User: The target is a peptidylprolyl isomerase from Hypocreales: MGVTKTTHTAGNGAQPSNGDTVTIEYTGYLKDPSKPNNKGDKFDSSVGRGDFVVKIGVGQVIKGWDEGVTKMKVGEKATLDISSDYGYGAKGFPGHIPPNSDLIFDVELKNVKK

The starting binder is a nanobody: QVQLQESGGGLVQAGGSLRLSCAASGSSSPLYVRGWYRQAPGKQRELVAVILDSTTYYADSVKGRFTISRDNAKNTVYLQMDSLRPEDTAVYYCNAKYTLVAPEEYWGQGTQVTVSS

A model of the two together, with the target as the first chain:
């Protein structure tokens, strides 16, 4: 089904275009509808490692990020609910992401460089 | 360009040990996801071990015998292989990613491990 963004803190800065470089703080969870906020096991986070810097909208991240983050504004904190086909698909990532996993990401868009 | 170079392979008798190394160069950012895969003749490449930060995962066939570790100062990951069996014979490849969300994977050229009975 793609990606659904739920905004928790509105941003007031720039919105990224495809090819822009974004700076993101994130935490990713396996989606588990039996848990509060559908957040199952945490599989990755940038917290404690430094913010993640990447070009957005150009296939350098999972599809759910390319579509979800380009709808955010700098300063925004949001949750991205990502279906498995917009994530890691049937392959998953052994040991961390089972096959066909839906994902929940908490993300903060901290900066956009055009 | 990111380059990965494996070393430490060779011929060893069953029950023996080997330590594989994988040095990374050419990356402008830390490679947070590091792993080892192997491919025996006529078989598909299979995951052996992966490390993300401090979290490790091992294939069931090697759990308790193999240990993955990393030295961030040398940008190098290791696979300590103990109690080796002939079934462990394969070309071993190291693998790296910047993060799990990035689709790009980098692979080494491979190093042969041969375990004789």
């Amino acid at each position: 089904m793609g990606v659904t963004k739920t905004t928790h803190t509105a941003g007031n800065g720039a919105q990224p275009s495809n090819g822009d470089t974004v700076t993101i703080e994130y935490t990713g969870y396996l989606k588990d509808p039996s848990k509060p906020n559908n957040k199952g096991d945490k599989f990755d986070s940038s917290v404690g490692r430094g913010d993640f810097v990447v070009k957005i909208g150009v296939g350098q991240v999972i599809k759910g990020w390319d579509e979800g983050v380009t709808k955010m504004k700098v300063g925004e904190k949001a949750t991205l609910d990502i279906s498995s086909d917009y994530g890691y698909g049937a392959k998953g990532f052994p040991g961390h992401i089972p096959p066909n996993s839906d994902l929940i990401f908490d993300v903060e868009l901290k900066n956009v460089k055009k | 360009q990111v380059q990965l170079q494996e070393s430490g392979g060779g011929l060893v008798q069953a029950g023996g040990s080997l330590r594989l190394s994988c040095a990374a160069s050419g990356s402008s950012s830390p490679l947070y996801v590091r792993g080892w895969y192997r491919q025996a003749p006529g078989k598909q490449r299979e995951l052996v071990a992966v490390i993300l930060d401090s979290t490790t995962y091992y294939a069931d066939s090697v759990k308790g015998r193999f240990t993955i570790s990393r030295d961030n100062a040398k940008n190098t990951v290791y696979l300590q292989m103990d109690s080796l069996r002939p079934e462990d014979t394969a070309v071993y490849y190291c693998n790296a990613k910047y993060t799990l969300v990035a689709p790009e994977e980098y692979w080494g050229q491979g190093t042969q491990v041969t375990v004789s009975s």

Where do they meet?

Reply: The site includes the target's aromatic Y26, F43, F52, W65, Y88 and F105, charged D44 and R49, and loop stretches G59 to I62 and F93 to I97. The nanobody, numbered sequentially, reaches it mainly through its three CDR loops. All structures and outcomes here are computed predictions, not measurements.

User: Round one is L100I. In CDR3, L100 touches the target's F43, F93 and H96, and its backbone hydrogen-bonds to Y88. Is the variant better, worse or the same?

Reply: Better, by prediction, so it becomes the running best. I100 keeps those contacts and adds packing and a backbone hydrogen bond with the target's D44. Branching nearer the backbone may suit this hollow.

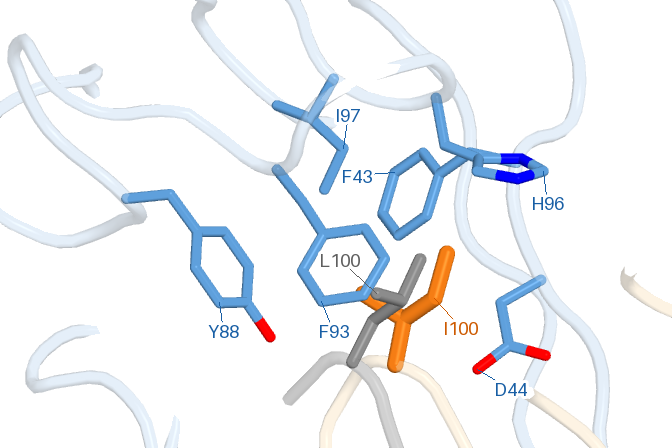
L100I beside the target's F43, D44, Y88 and F93, with the old side chain gray, the new one orange and target residues blue. Each close-up shows one of several predicted models, with close polar atoms joined by dashes; some don't hold up in repeat predictions, and the text doesn't count them.

User: Evaluate Y32H/P103I. Y32 in CDR1 lies against the target's R49 and hydrogen-bonds to its backbone; P103 in CDR3 touches the target's V54 and Q60.

Reply: A better predicted binder, and both changes carry forward. H32 still touches and hydrogen-bonds to R49. I103 contacts the target's Q60, V61 and I62 and pairs backbones with Q60. Unlike proline, isoleucine has a backbone NH to donate, which may help, though neither change is tested alone.

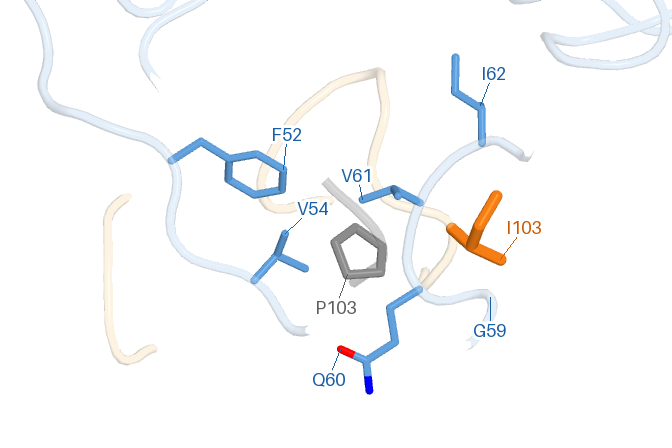
P103I with the target's Q60, V61 and I62.

User: How does K97W/T99Y in CDR3 alter recognition? K97 grazes the target's F93, while T99 touches F52 and hydrogen-bonds to Y26, D44 and R49.

Reply: Predicted recognition worsens, so the pair is dropped. W97 rests on F93 and Y99 on F52, but threonine's hydrogen bonds vanish. Losing that small, well-placed hydroxyl is one plausible cause.

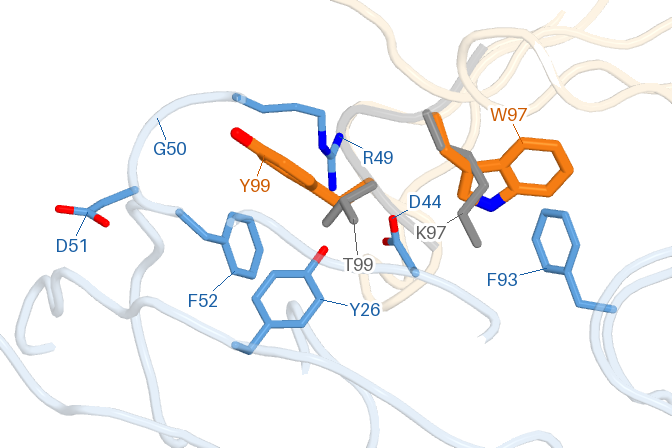
K97W/T99Y with the target's Y26, D44, R49, F52 and F93.

User: Does L52Y/V101I gain or lose affinity? L52 in CDR2 touches the target's D44 and H96. V101 in CDR3 sits among F52, I62, W65 and F105, its backbone bonded to I62 and Y88.

Reply: It loses predicted affinity and is set aside. Y52 adds a hydrogen bond to D44, and I101 trades packing on the target's F52 and I62 for Y26 and V61. The binder's D53 loses its salt bridge to the target's R49. Either larger side chain could be crowding the fit.

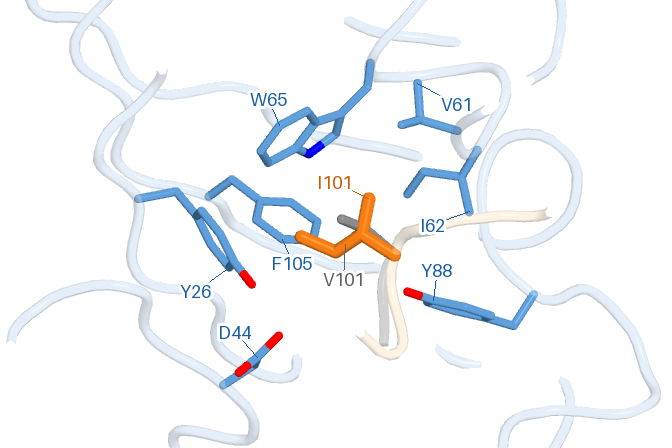
V101I among the target's Y26, V61, W65 and F105.

User: Does the binder do better with A102S? A102 in CDR3 only brushes the target's F52, Q60 and V61.

Reply: No, the prediction is about the same, and alanine stays. Serine is just as marginal, its hydroxyl apparently finding no partner.

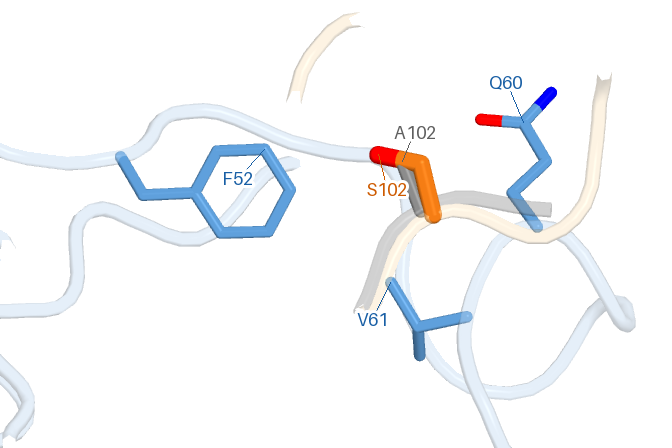
A102S near the target's F52, Q60 and V61.

User: V50 in CDR2 rests on the target's F93. Is V50Y better, worse or the same as the running best?

Reply: Much the same in the model, so valine remains. Y50 reaches the target's F93, P94 and H96, hydrogen-bonding to H96 and the P94 backbone, while the binder's V33 loses F93. The new bonds may merely replace bonds to water.

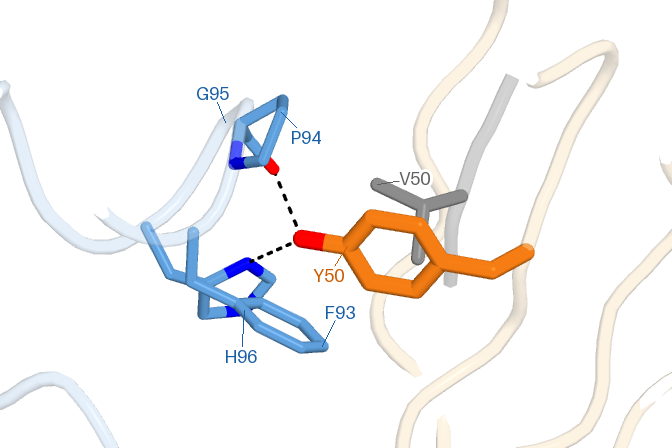
V50Y with the target's F93, P94 and H96.

User: Evaluate D53Y/V101M. D53 in CDR2 forms a salt bridge with the target's R49 but lies near the like-charged D44. V101 occupies the pocket by W65 and F105.

Reply: A worse predicted binder, and it is discarded. M101 adds contacts with the target's Y26 and V61. Y53 touches R49 without a salt bridge, and the binder's H32 loses R49 altogether. A weakened hold on that arginine could explain it, as could an overfilled pocket.

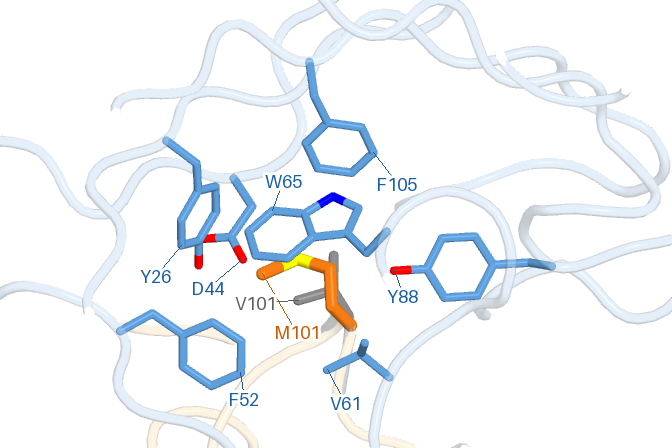
V101M among the target's Y26, F52, V61, W65 and F105.

User: H32 touches and hydrogen-bonds to the target's R49, and L52 contacts D44 and H96. How does H32K/L52T alter recognition?

Reply: It worsens in the prediction, so neither change stays. K32 hardly reaches R49, T52 keeps only H96, and the binder's D53 loses its salt bridge. Lysine may be repelled by arginine, and threonine looks too short to reach D44.

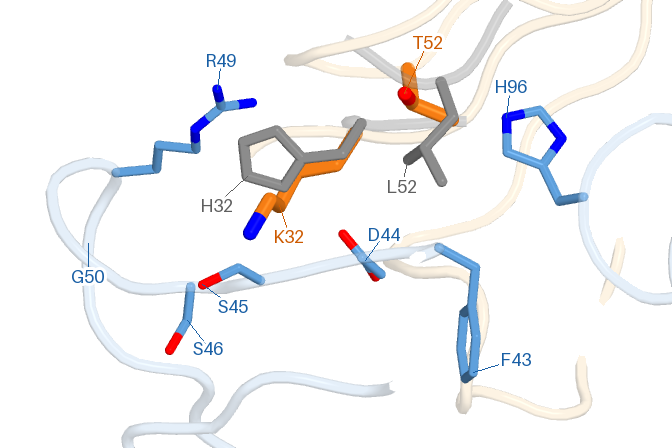
H32K/L52T with the target's D44, R49 and H96.

User: Does L52R alone gain or lose affinity, replacing the leucine against the target's D44 and H96?

Reply: It loses computed affinity, and leucine stays. R52 forms a salt bridge with D44 and hydrogen-bonds to the target's H96 and F43 backbone, while the binder's V50 loses F93. Those bonds may not repay stripping water from a charged group.

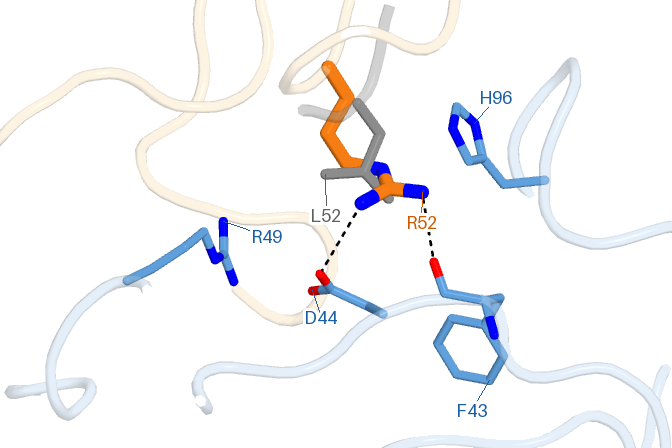
L52R with the target's F43, D44 and H96.

User: Is binding better with H32N, given histidine's packing and hydrogen bond with the target's R49?

Reply: No, it is predicted to be about equal, and H32 remains. N32 touches R49 without the hydrogen bond, suggesting that bond contributes little.

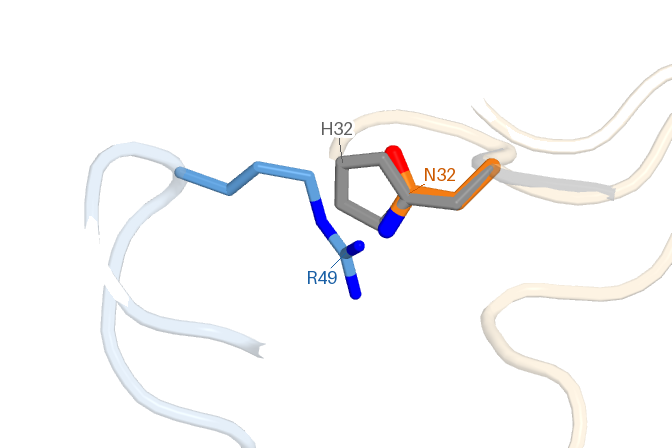
H32N beside the target's R49.

User: Neither Y98 nor E105 in CDR3 touches the target steadily. Is Y98M/E105W better, worse or the same?

Reply: Better in the model, making it the running best. M98 meets the target's F52, and W105 meets F93, which the binder's K97 now touches too. Covering these rings with nonpolar side chains probably helps, though the credit cannot be divided.

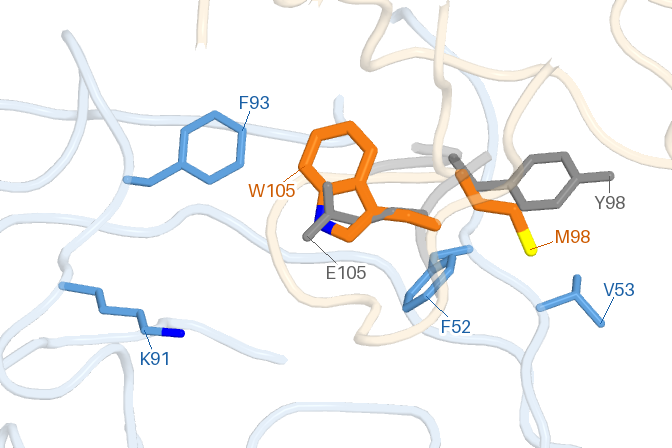
Y98M/E105W with the target's F52 and F93.

User: Evaluate H32W, replacing the histidine that lies on the target's R49 and hydrogen-bonds to it.

Reply: A better predicted binder, and it carries forward. W32 lies against R49 with no hydrogen bond. A broad indole ring suits arginine's flat, positive end, so a cation–π interaction is a reasonable inference.

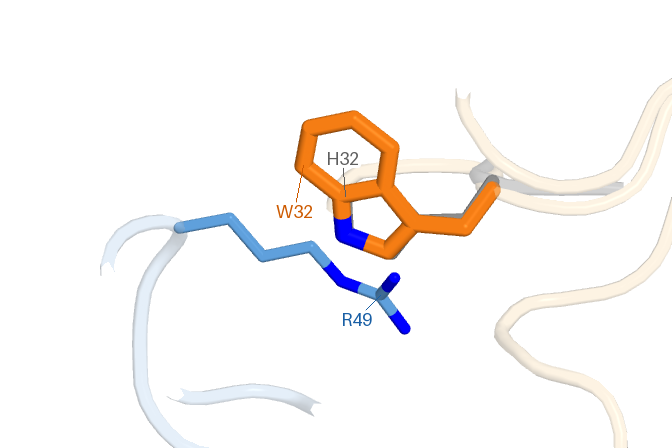
H32W beside the target's R49.

User: How does L52S/I103W alter recognition? L52 touches the target's D44 and H96; I103 lies along Q60, V61 and I62, pairing backbones with Q60.

Reply: Predicted recognition worsens sharply, and the running best stands. S52 hydrogen-bonds to H96 but loses D44. W103 keeps isoleucine's contacts, adding the target's Y88 and a hydrogen bond to the V61 backbone. Lost leucine packing or tryptophan's bulk could be responsible.

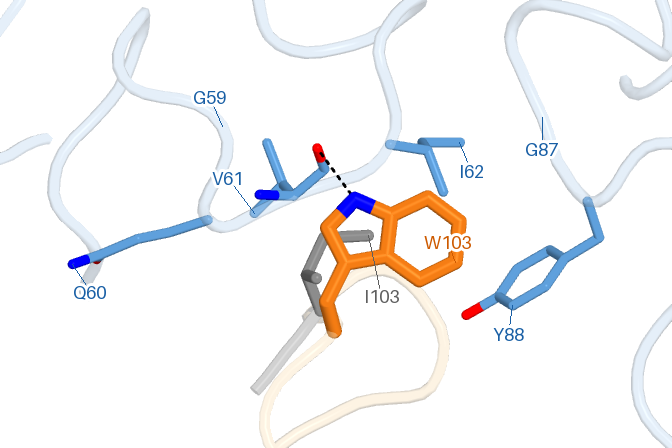
I103W with the target's Q60, V61, I62 and Y88.

User: W32 rests on the target's R49, and W105 on F93. Does W32E/W105E gain or lose affinity?

Reply: It loses a great deal of predicted affinity and is dropped. E32 forms a salt bridge with R49, but E105 has no steady contact, and the binder's K97 leaves F93. One charge pair apparently cannot replace two broad rings.

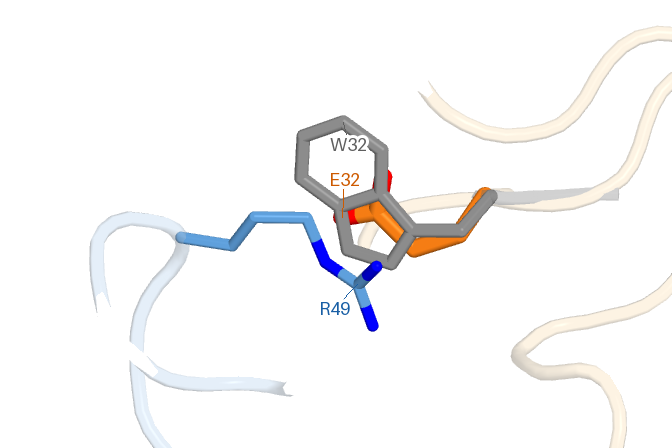
W32E beside the target's R49.

User: Does I100F improve binding? I100 touches the target's F43, D44, Y88, F93 and I97, with a backbone hydrogen bond to Y88.

Reply: No, it is predicted to be far worse, so isoleucine stays. F100 gains the target's H96 and a backbone bond to D44, but stops packing against D44 and Y88. The binder's V33 and K97 lose F93, and L52 loses H96, suggesting the ring displaces its neighbours.

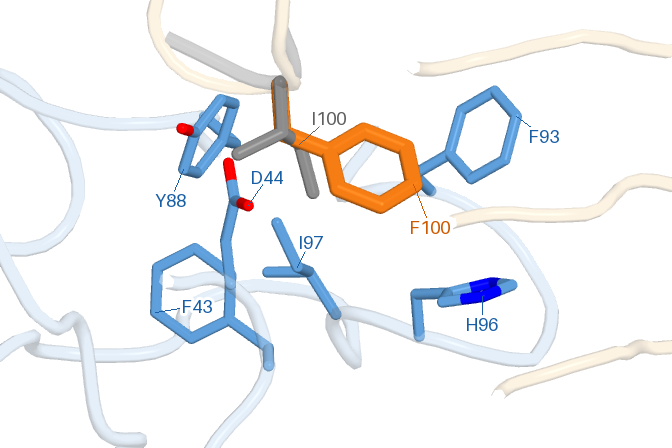
I100F among the target's F43, Y88, F93, H96 and I97.

User: Is I100F/I103L better, worse or the same? I100 fills the hollow by the target's F43, Y88 and F93, and I103 follows Q60 to I62.

Reply: Far worse by prediction, and it is not kept. L103 reproduces isoleucine's contacts, while F100 loses packing on F43 and Y88 and the same neighbouring contacts disappear. Since I100F alone does so poorly, it is the likely cause.

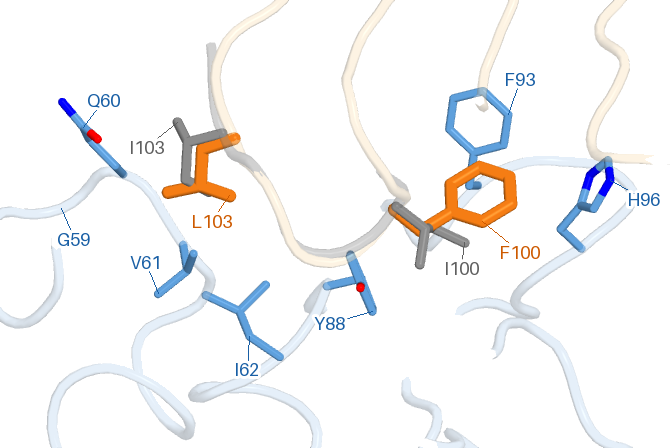
I100F/I103L with the target's Q60, V61, I62, Y88 and F93.

User: Evaluate L52Y/Y57I in CDR2. L52 touches the target's D44 and H96, and Y57 covers P94 and G95.

Reply: A much worse predicted binder, so both are discarded. Y52 adds hydrogen bonds to the target's D44 and R49, and I57 still touches P94 and G95. However, the binder's framework L47 loses P94 and V50 loses F93, so either change may unsettle the fit against that loop.

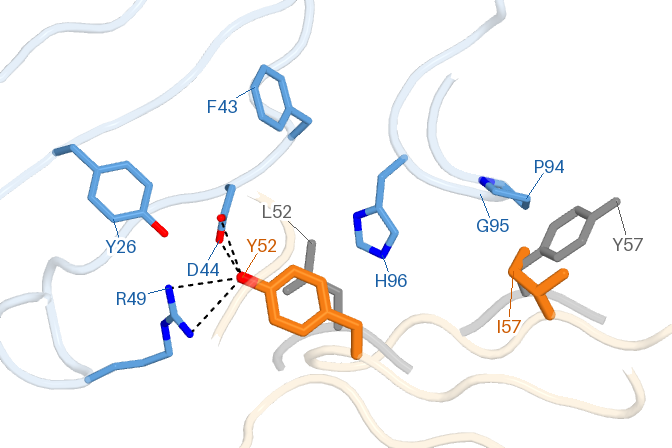
L52Y/Y57I with the target's D44, R49, P94, G95 and H96.

User: How does L52R alter recognition in the current running best, where L52 still touches the target's D44 and H96?

Reply: Modelled recognition worsens greatly, and leucine remains. R52 again bonds to the target's D44, H96 and F43 backbone, while the binder's V50 loses F93 and T55 loses H96. Burying the charge may again be costly, but the contacts do not clearly explain the larger drop.

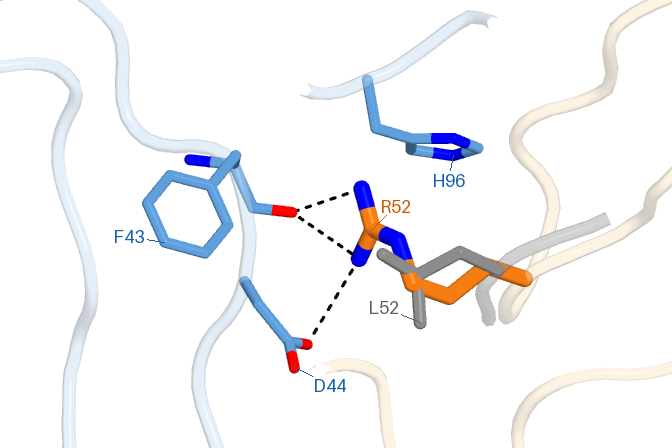
L52R with the target's F43, D44 and H96.

User: Which design is best overall, and what does this target want?

Reply: The best carries Y32W/Y98M/L100I/P103I/E105W. It is predicted to bind far better than the start, with a confidently modelled interface: QVQLQESGGGLVQAGGSLRLSCAASGSSSPLWVRGWYRQAPGKQRELVAVILDSTTYYADSVKGRFTISRDNAKNTVYLQMDSLRPEDTAVYYCNAKMTIVAIEWYWGQGTQVTVSS

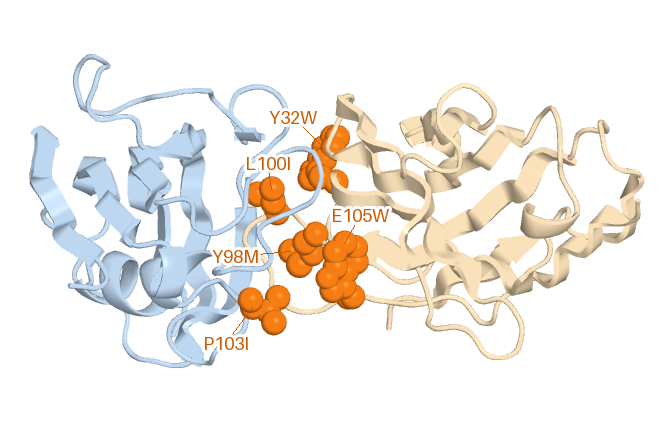
The final complex, with the target pale blue, the binder pale orange and side chains that differ from the start as orange spheres.

The predictions favor a compact, nonpolar CDR3 core: I100 by the target's F43, Y88 and F93, V101 by W65 and F105, and I103 along Q60 to I62, all anchored by backbone hydrogen bonds. Around it, they favor M98 and W105 together, covering the target's F52 and F93. The target's R49 is best served by the binder's W32, with D53 supplying a salt bridge.

They also favor keeping the binder's L52 against the target's D44 and H96. Every variant replacing it fares worse, although only arginine is tested alone. Phenylalanine at binder position 100 is best avoided, and larger residues at 101 or aromatics at 97 and 99 appear only in poorer combinations. A102S and V50Y make little difference. Overall, the predictions favor close-fitting nonpolar and aromatic side chains over added side-chain hydrogen bonds or charges.